The target, a carboxypeptidase regulatory-like domain-containing protein from a Flavobacteriales bacterium, offers a site where aromatic side chains lie among acidic ones. A binder must cover greasy rings without stranding nearby polar groups away from water. Here a 94-residue minibinder takes on that problem. Its structures and outcomes are all model predictions, and experiments might show otherwise.

Target sequence: MKINFTTKALVALAVLAATACTKPEGEGGTSTITGKVYAFDYNGSGILQSEFYAPDEDVFIIYGDEDNFYDDSYKTSFDGSFRFQYLRPGTYTVFVYSDCILCESGTEAISQTVEITGNNQDIILDDLEIRK

Starting binder: GERRYQFHQRDENGELQAVQVSEDQLDSLPEIVKEQGILEDEEQLEALKEMIEEIKAQPDPDEAKVSKEVNGKRLGLEVASRDGANASSARLLN

In silico complex, binder last:
Amino acid sequence: MKINFTTKALVALAVLAATACTKPEGEGGTSTITGKVYAFDYNGSGILQSEFYAPDEDVFIIYGDEDNFYDDSYKTSFDGSFRFQYLRPGTYTVFVYSDCILCESGTEAISQTVEITGNNQDIILDDLEIRK
Amino acid sequence: GERRYQFHQRDENGELQAVQVSEDQLDSLPEIVKEQGILEDEEQLEALKEMIEEIKAQPDPDEAKVSKEVNGKRLGLEVASRDGANASSARLLN
Repeated sequence: MKINFTTKALVALAVLAATACTKPEGEGGTSTITGKVYAFDYNGSGILQSEFYAPDEDVFIIYGDEDNFYDDSYKTSFDGSFRFQYLRPGTYTVFVYSDCILCESGTEAISQTVEITGNNQDIILDDLEIRK
Repeated sequence: GERRYQFHQRDENGELQAVQVSEDQLDSLPEIVKEQGILEDEEQLEALKEMIEEIKAQPDPDEAKVSKEVNGKRLGLEVASRDGANASSARLLN
């Protein structure tokens, strides 16, 4: 096998680059956050038409509080459920967009912030309630 | 089928405030967040205008994100991704 100095130097540099900073929260742990999205469907006159656990809703998670960029997302299952697995201890914000008639964008974020305080925790969020 | 963008910041209580807009609404985002009461500070609104130009200039438009801290608020703007969709289907099949 012919491995030159350039190949060995690249491996050494890759090891050093792997020490770059990462968030303390995130994947690499043993805990799980789950929940469901529950939707209220109103017509144009503001009359409730139906309510249901909503499939195909995008649910976002933010690891920590150093920035607010989402780190992962989950499109809810047919029963409205979502799941974020393999999480390390720390603070997490989970959010989903709801319809908002009075909002210029037409939507607003509905969020919950939760803390994982140790290993092997199964956190079940209260339903994220949205308007459709 | 256009890109969607998310603007986010936290209020005085630490509660997330986020707005998602389509690509054709991106230039209107400062007006949108002002009218929704998410940002009222003129320096923060001006910073958001700069962030919009900065996110457009990034070399990878599908992974673009920009943040600024202005007057005690951390403002963020990013392209929204849907990469988590496959995990939701696996739960339904079990």

Each step alters the baseline, the best design so far. Replacements are always in the binder.

## Step 1: position 78

What would you expect E to Q at position 78 to do to binding?

Result: Probably strengthen it. Both residues, on the binder's fourth strand, lie against target F69 and Y70 and hydrogen-bond to the Y70 backbone. The amide plausibly does this without bringing negative charge to an acidic surface. Elsewhere, binder Q6 reaches target Y70, while binder R10 and L16 leave target N68. Q78 enters the baseline.

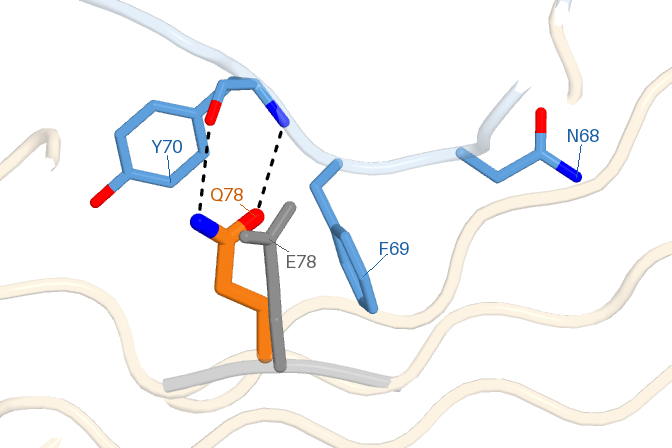
E to Q at position 78 beside target N68, F69 and Y70, with the old side chain gray, the new one orange and target residues blue. Each close-up shows one of several predicted models, with close polar atoms joined by dashes; only those that persist from model to model count as bonds in the text.

## Step 2: positions 6 and 78

Is the predicted effect of Q to F at position 6, with Q to E at position 78, positive, negative or null?

Result: Strongly negative. On the first strand, F6 adds contact with target F60 and F95 but cannot make Q6's hydrogen bond to target Y97. E78 keeps its contacts but restores the charge. Both may contribute, and neither is kept.

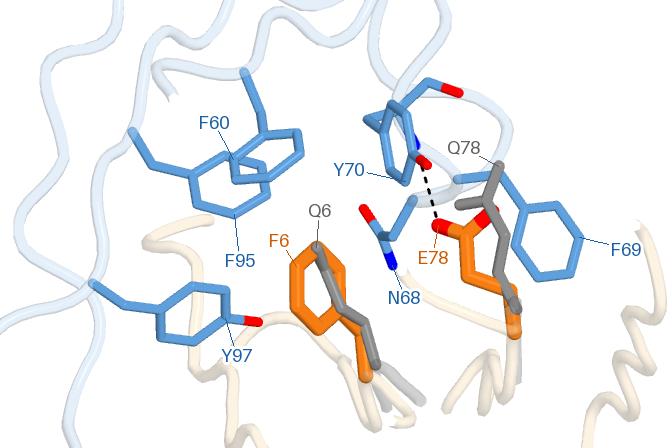
Q to F at position 6 and Q to E at position 78, with target F60, F69, Y70, F95 and Y97.

## Step 3: position 84

If the baseline acquires G to Y at position 84, which way would binding move?

Result: Far downward, most likely. G84, in the third helix, only grazes target D58 and S73. Y84 meets target P55 and D56 in a different pose, suggesting that the original arrangement has no room for a ring. G84 stays.

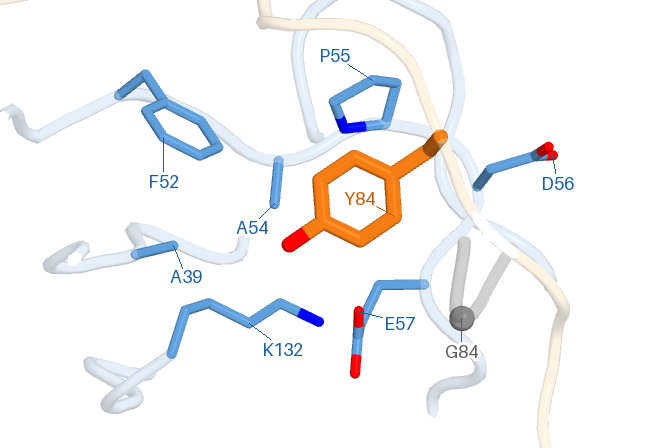
G to Y at position 84 near target P55 and D56, with the old binder overlaid on the new pose.

## Step 4: position 74

How does R to Q at position 74 alter recognition of the target?

Result: Predicted recognition is essentially unchanged. R74, on the fourth strand, touches target E66 and hydrogen-bonds to its backbone. Q74 gives that up but retains the bond from its own backbone to target N68. The baseline stands.

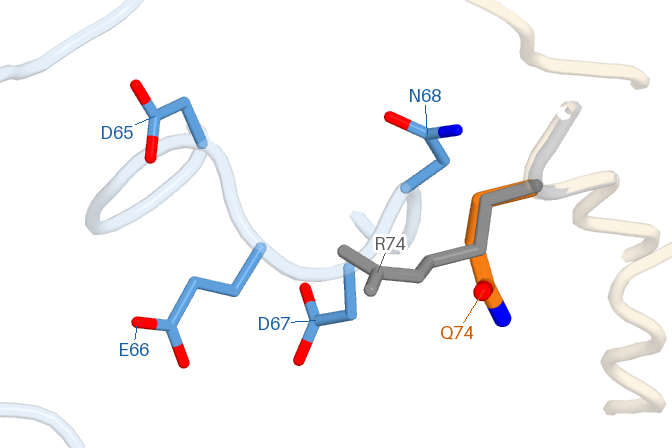
R to Q at position 74, with target D65, E66, D67 and N68.

## Step 5: position 74

Does the variant with R to L at position 74 gain or lose affinity?

Result: Neither; predicted affinity holds. Leucine trades target E66 for D67, and the backbone bond to target N68 survives again. That bond needs no particular side chain, which may explain the tolerance. R74 stays.

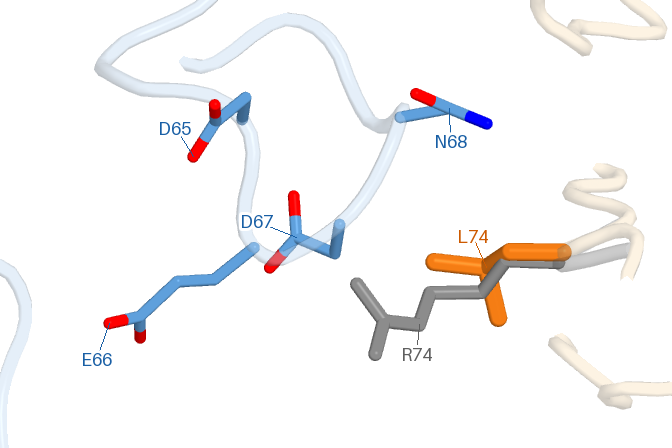
R to L at position 74, with target D65, E66, D67 and N68.

## Step 6: positions 18 and 78

What should A to N at position 18, with Q to S at position 78, do to binding?

Result: Probably weaken it greatly. In the baseline, A18 on the second strand rests against target Y97, and Q78 against target F69 and Y70. Asparagine might crowd the first spot, and serine might fall short of the second. The variant has no reliable pose to test either idea, and it is dropped.

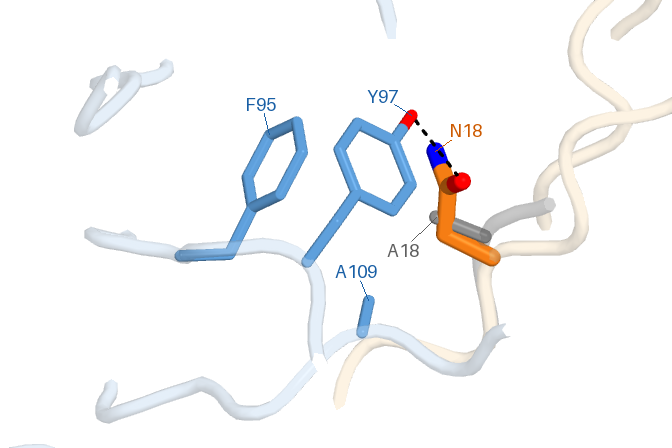
A to N at position 18, with target F95, Y97 and A109.

## Step 7: positions 89 and 93

Is the computed effect of S to A at position 89, with L to P at position 93, positive, negative or null?

Result: Essentially null. Neither original residue, both in the third helix, holds the target steadily. A89 merely brushes target D72, S73, Y74 and R83, and P93 makes no lasting contact. The baseline stands.

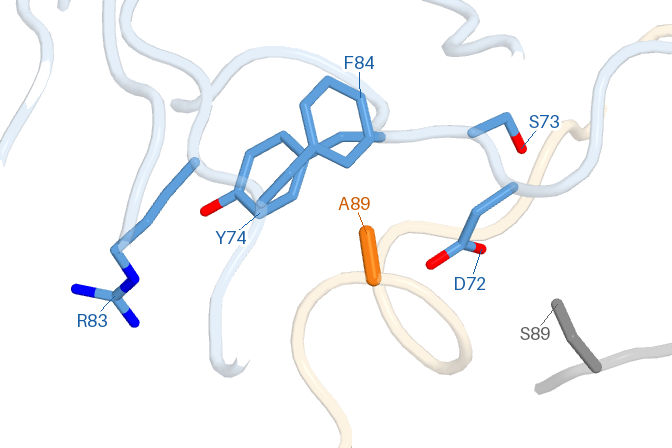
S to A at position 89 near target D72, S73, Y74 and R83, with the old binder overlaid on the new pose.

## Step 8: position 6

With Q to I at position 6, which way would binding move?

Result: Far downward, most likely. Isoleucine still touches target Y70 and Y97 but loses the hydrogen bond to Y97, and new binder contacts with target D67 and N68 do not compensate. This lone replacement suggests that greasy contact cannot stand in for glutamine's polar tip and unbranched shape. Q6 stays.

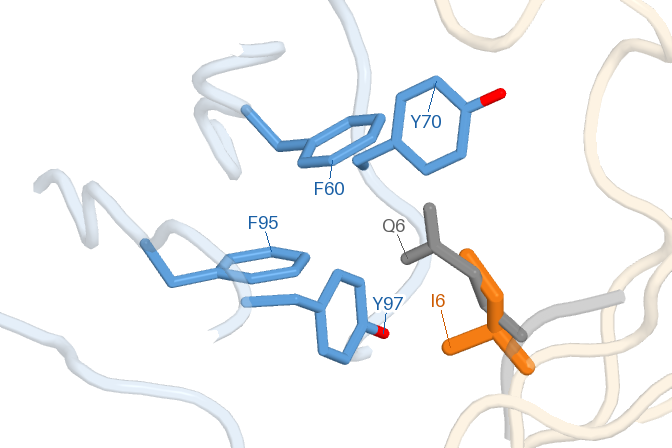
Q to I at position 6, with target F60, Y70, F95 and Y97.

## Step 9: position 89

How does S to F at position 89 alter recognition?

Result: Predicted recognition hardly changes. Like serine, the ring finds no steady partner on the target, so its hydrophobic surface apparently goes unused. S89 stays.

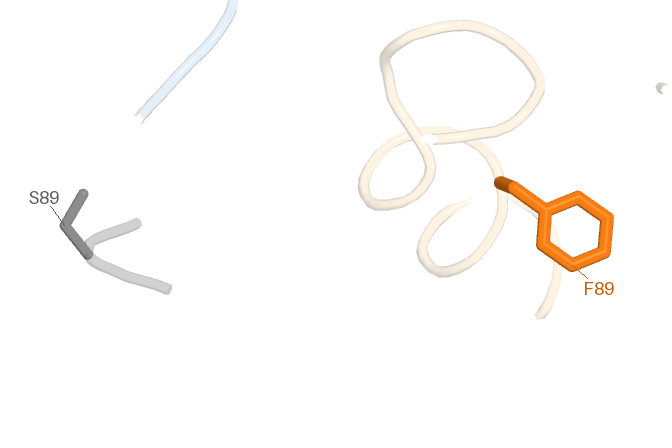
S to F at position 89, with the old binder overlaid on the new pose and no target residue close enough to draw.

## Step 10: positions 65 and 80

Does K to R at position 65, with A to Q at position 80, gain or lose affinity?

Result: It gains predicted affinity. On the third strand, R65 lies against target F69 as lysine did, and its flat guanidinium may suit the ring. In a loop, A80 only skims target Y70, whereas the longer Q80 reaches target F60. The credit cannot be divided, and both join the baseline.

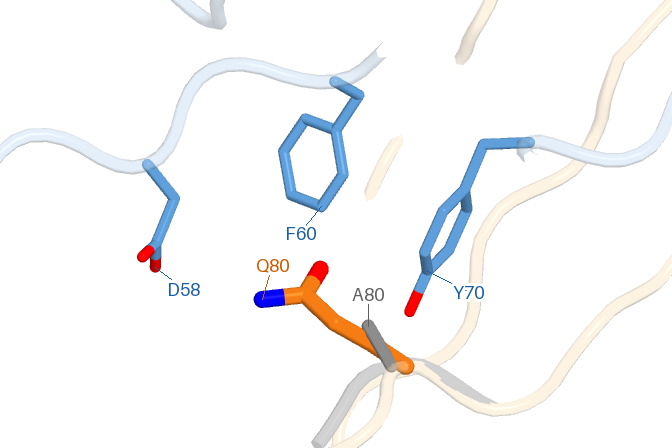
A to Q at position 80, with target D58, F60 and Y70.

## Step 11: position 35

What would you expect E to D at position 35 to do to binding?

Result: Probably nothing. Both acids, in the first helix, touch target E104. Aspartate puts its negative charge close to that residue's, without evident cost. E35 stays.

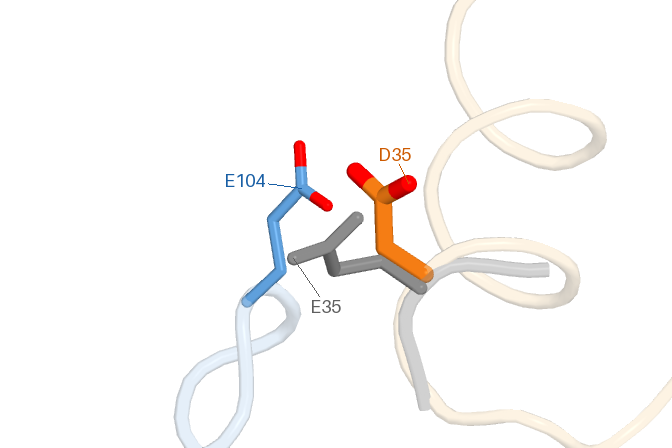
E to D at position 35, beside target E104.

## Step 12: position 91

Is the predicted effect of R to N at position 91 positive, negative or null?

Result: Essentially null. R91, in the third helix, forms a salt bridge with target E27, while N91 has no stable contact. Water may compete well for those charges, leaving the bridge worth little. R91 stays.

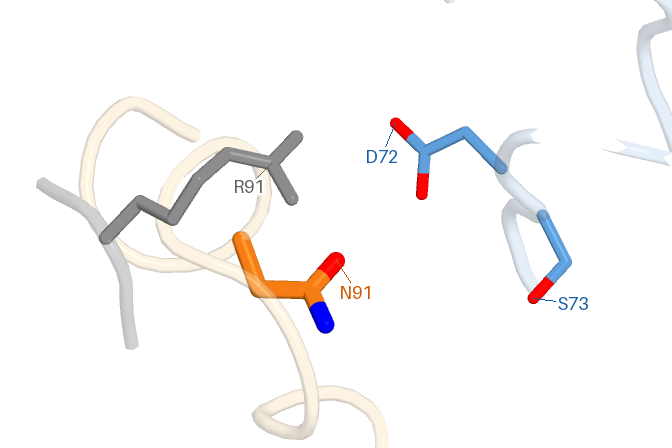
R to N at position 91 near target D72 and S73, with the old binder overlaid on the new pose.

## Step 13: positions 6 and 20

With Q to H at position 6 and Q to R at position 20, which way would binding move?

Result: Downward, most likely. H6 preserves glutamine's contacts, including the hydrogen bond to target Y97, and R20 on the second strand still touches Y97. However, binder H8 and S81 lose target Y70, while binder Q80 and A85 gain target D58. That shift may be the cost, but neither replacement can be singled out. Both are dropped.

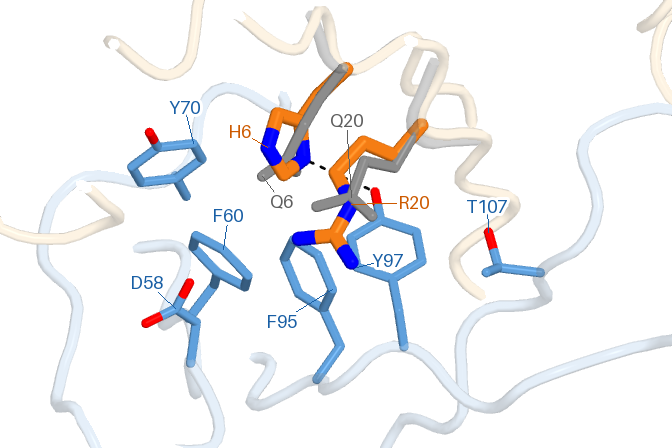
Q to H at position 6 and Q to R at position 20, with target D58, F60, Y70, F95 and Y97.

## Step 14: positions 66 and 91

How does V to A at position 66, with R to Q at position 91, alter recognition?

Result: Modelled recognition is about the same. On the third strand, valine and alanine alike only graze target F69. Q91 forfeits the bridge to target E27, again without apparent penalty. Neither is kept.

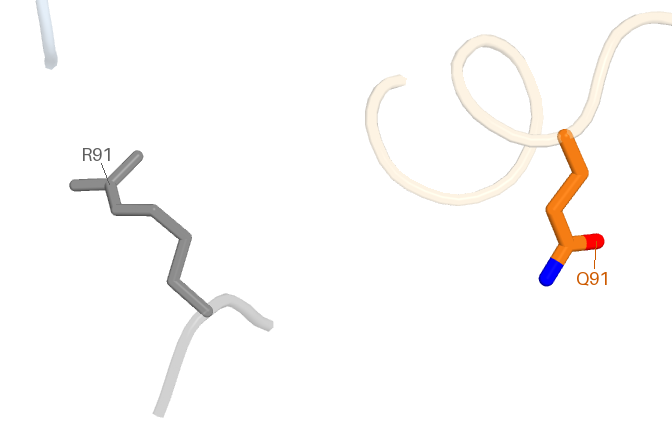
R to Q at position 91, with the old binder overlaid on the new pose and no target residue close enough to draw.

## Step 15: position 9

Does the variant with Q to E at position 9 gain or lose affinity?

Result: Neither, by prediction. Both first-strand residues make only glancing contact with target N68, so the charge probably remains in water. Q9 stays.

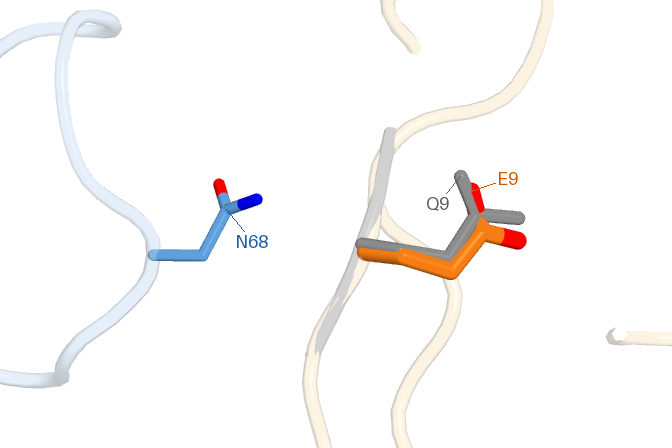
Q to E at position 9, near target N68.

## Step 16: position 91

What should R to K at position 91 do to binding?

Result: Probably nothing. Lysine preserves the positive charge and the bridge to target E27. Another bridge, from binder D83 to target K75, brings no clear benefit. R91 stays.

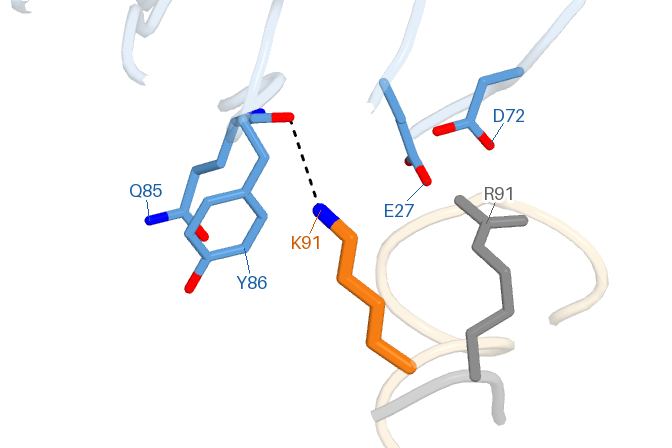
R to K at position 91, with target E27, D72, Q85 and Y86.

## Step 17: position 85

Is the computed effect of A to L at position 85 positive, negative or null?

Result: Essentially null. A85, in the third helix, touches target K75 and bonds through its backbone to target S73. L85 keeps neither interaction, so these appear dispensable. A85 stays.

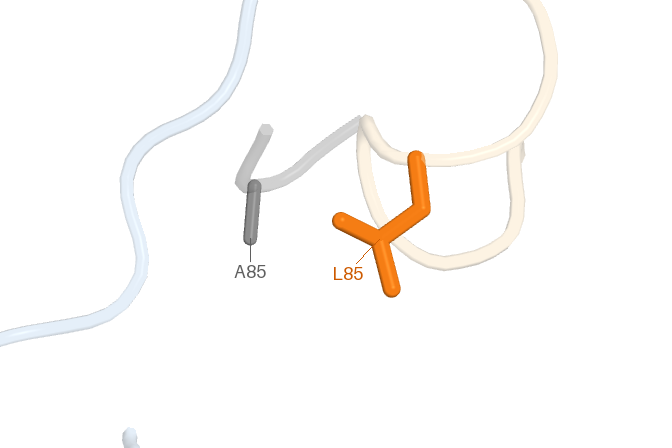
A to L at position 85, with the old binder overlaid on the new pose and no target residue close enough to draw.

## Step 18: position 91

With R to M at position 91, which way would binding move?

Result: Probably nowhere. Uncharged methionine loses the bridge to target E27 and settles on no other partner. Charged, polar and greasy residues thus fare alike here. R91 stays.

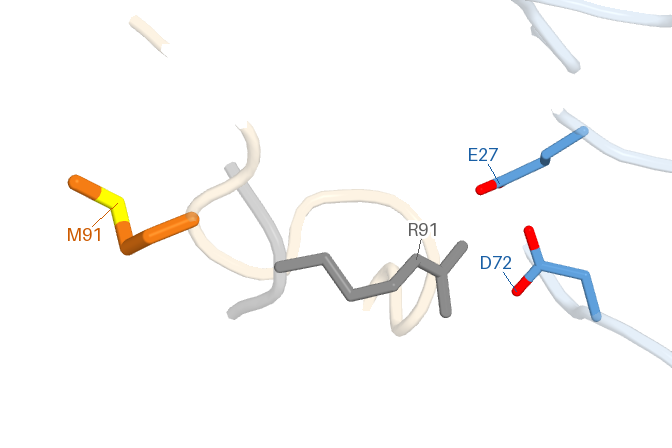
R to M at position 91, with target E27 and D72.

## What the predictions favor

The best design comes from step 10 and carries E to Q at position 78, K to R at position 65 and A to Q at position 80. Its predicted binding is far better than the starting binder's, and its interface is modelled with confidence.

Final binder: GERRYQFHQRDENGELQAVQVSEDQLDSLPEIVKEQGILEDEEQLEALKEMIEEIKAQPDPDEARVSKEVNGKRLGLQVQSRDGANASSARLLN

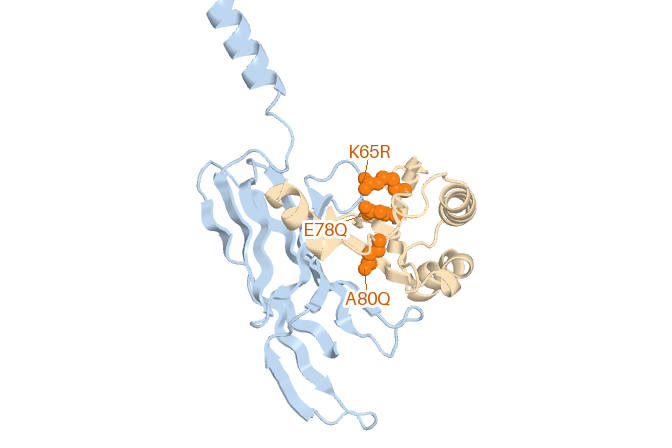
The final complex, with the target pale blue, the binder pale orange and side chains that differ from the start as orange spheres.

The predictions favor covering target F60, F69, Y70 and Y97 with side chains that combine length with a polar tip. Binder position 6 does best with glutamine bonded to target Y97, and position 78 with neutral glutamine bonded to the target Y70 backbone. Binder R65 and Q80 are favored as a pair. Binder H8, L16 and Q36 also contact the target, but remain untested.

Avoid isoleucine at binder position 6, an acid at 78 and a bulky ring at 84. Treat F6, H6, N18, R20 and S78 in the binder with caution, since each fares poorly only in combination. Binder positions 9, 35, 74, 85, 89 and 91 tolerate the replacements tried, so the predictions favor attention to the aromatic patch over salt bridges at its edge.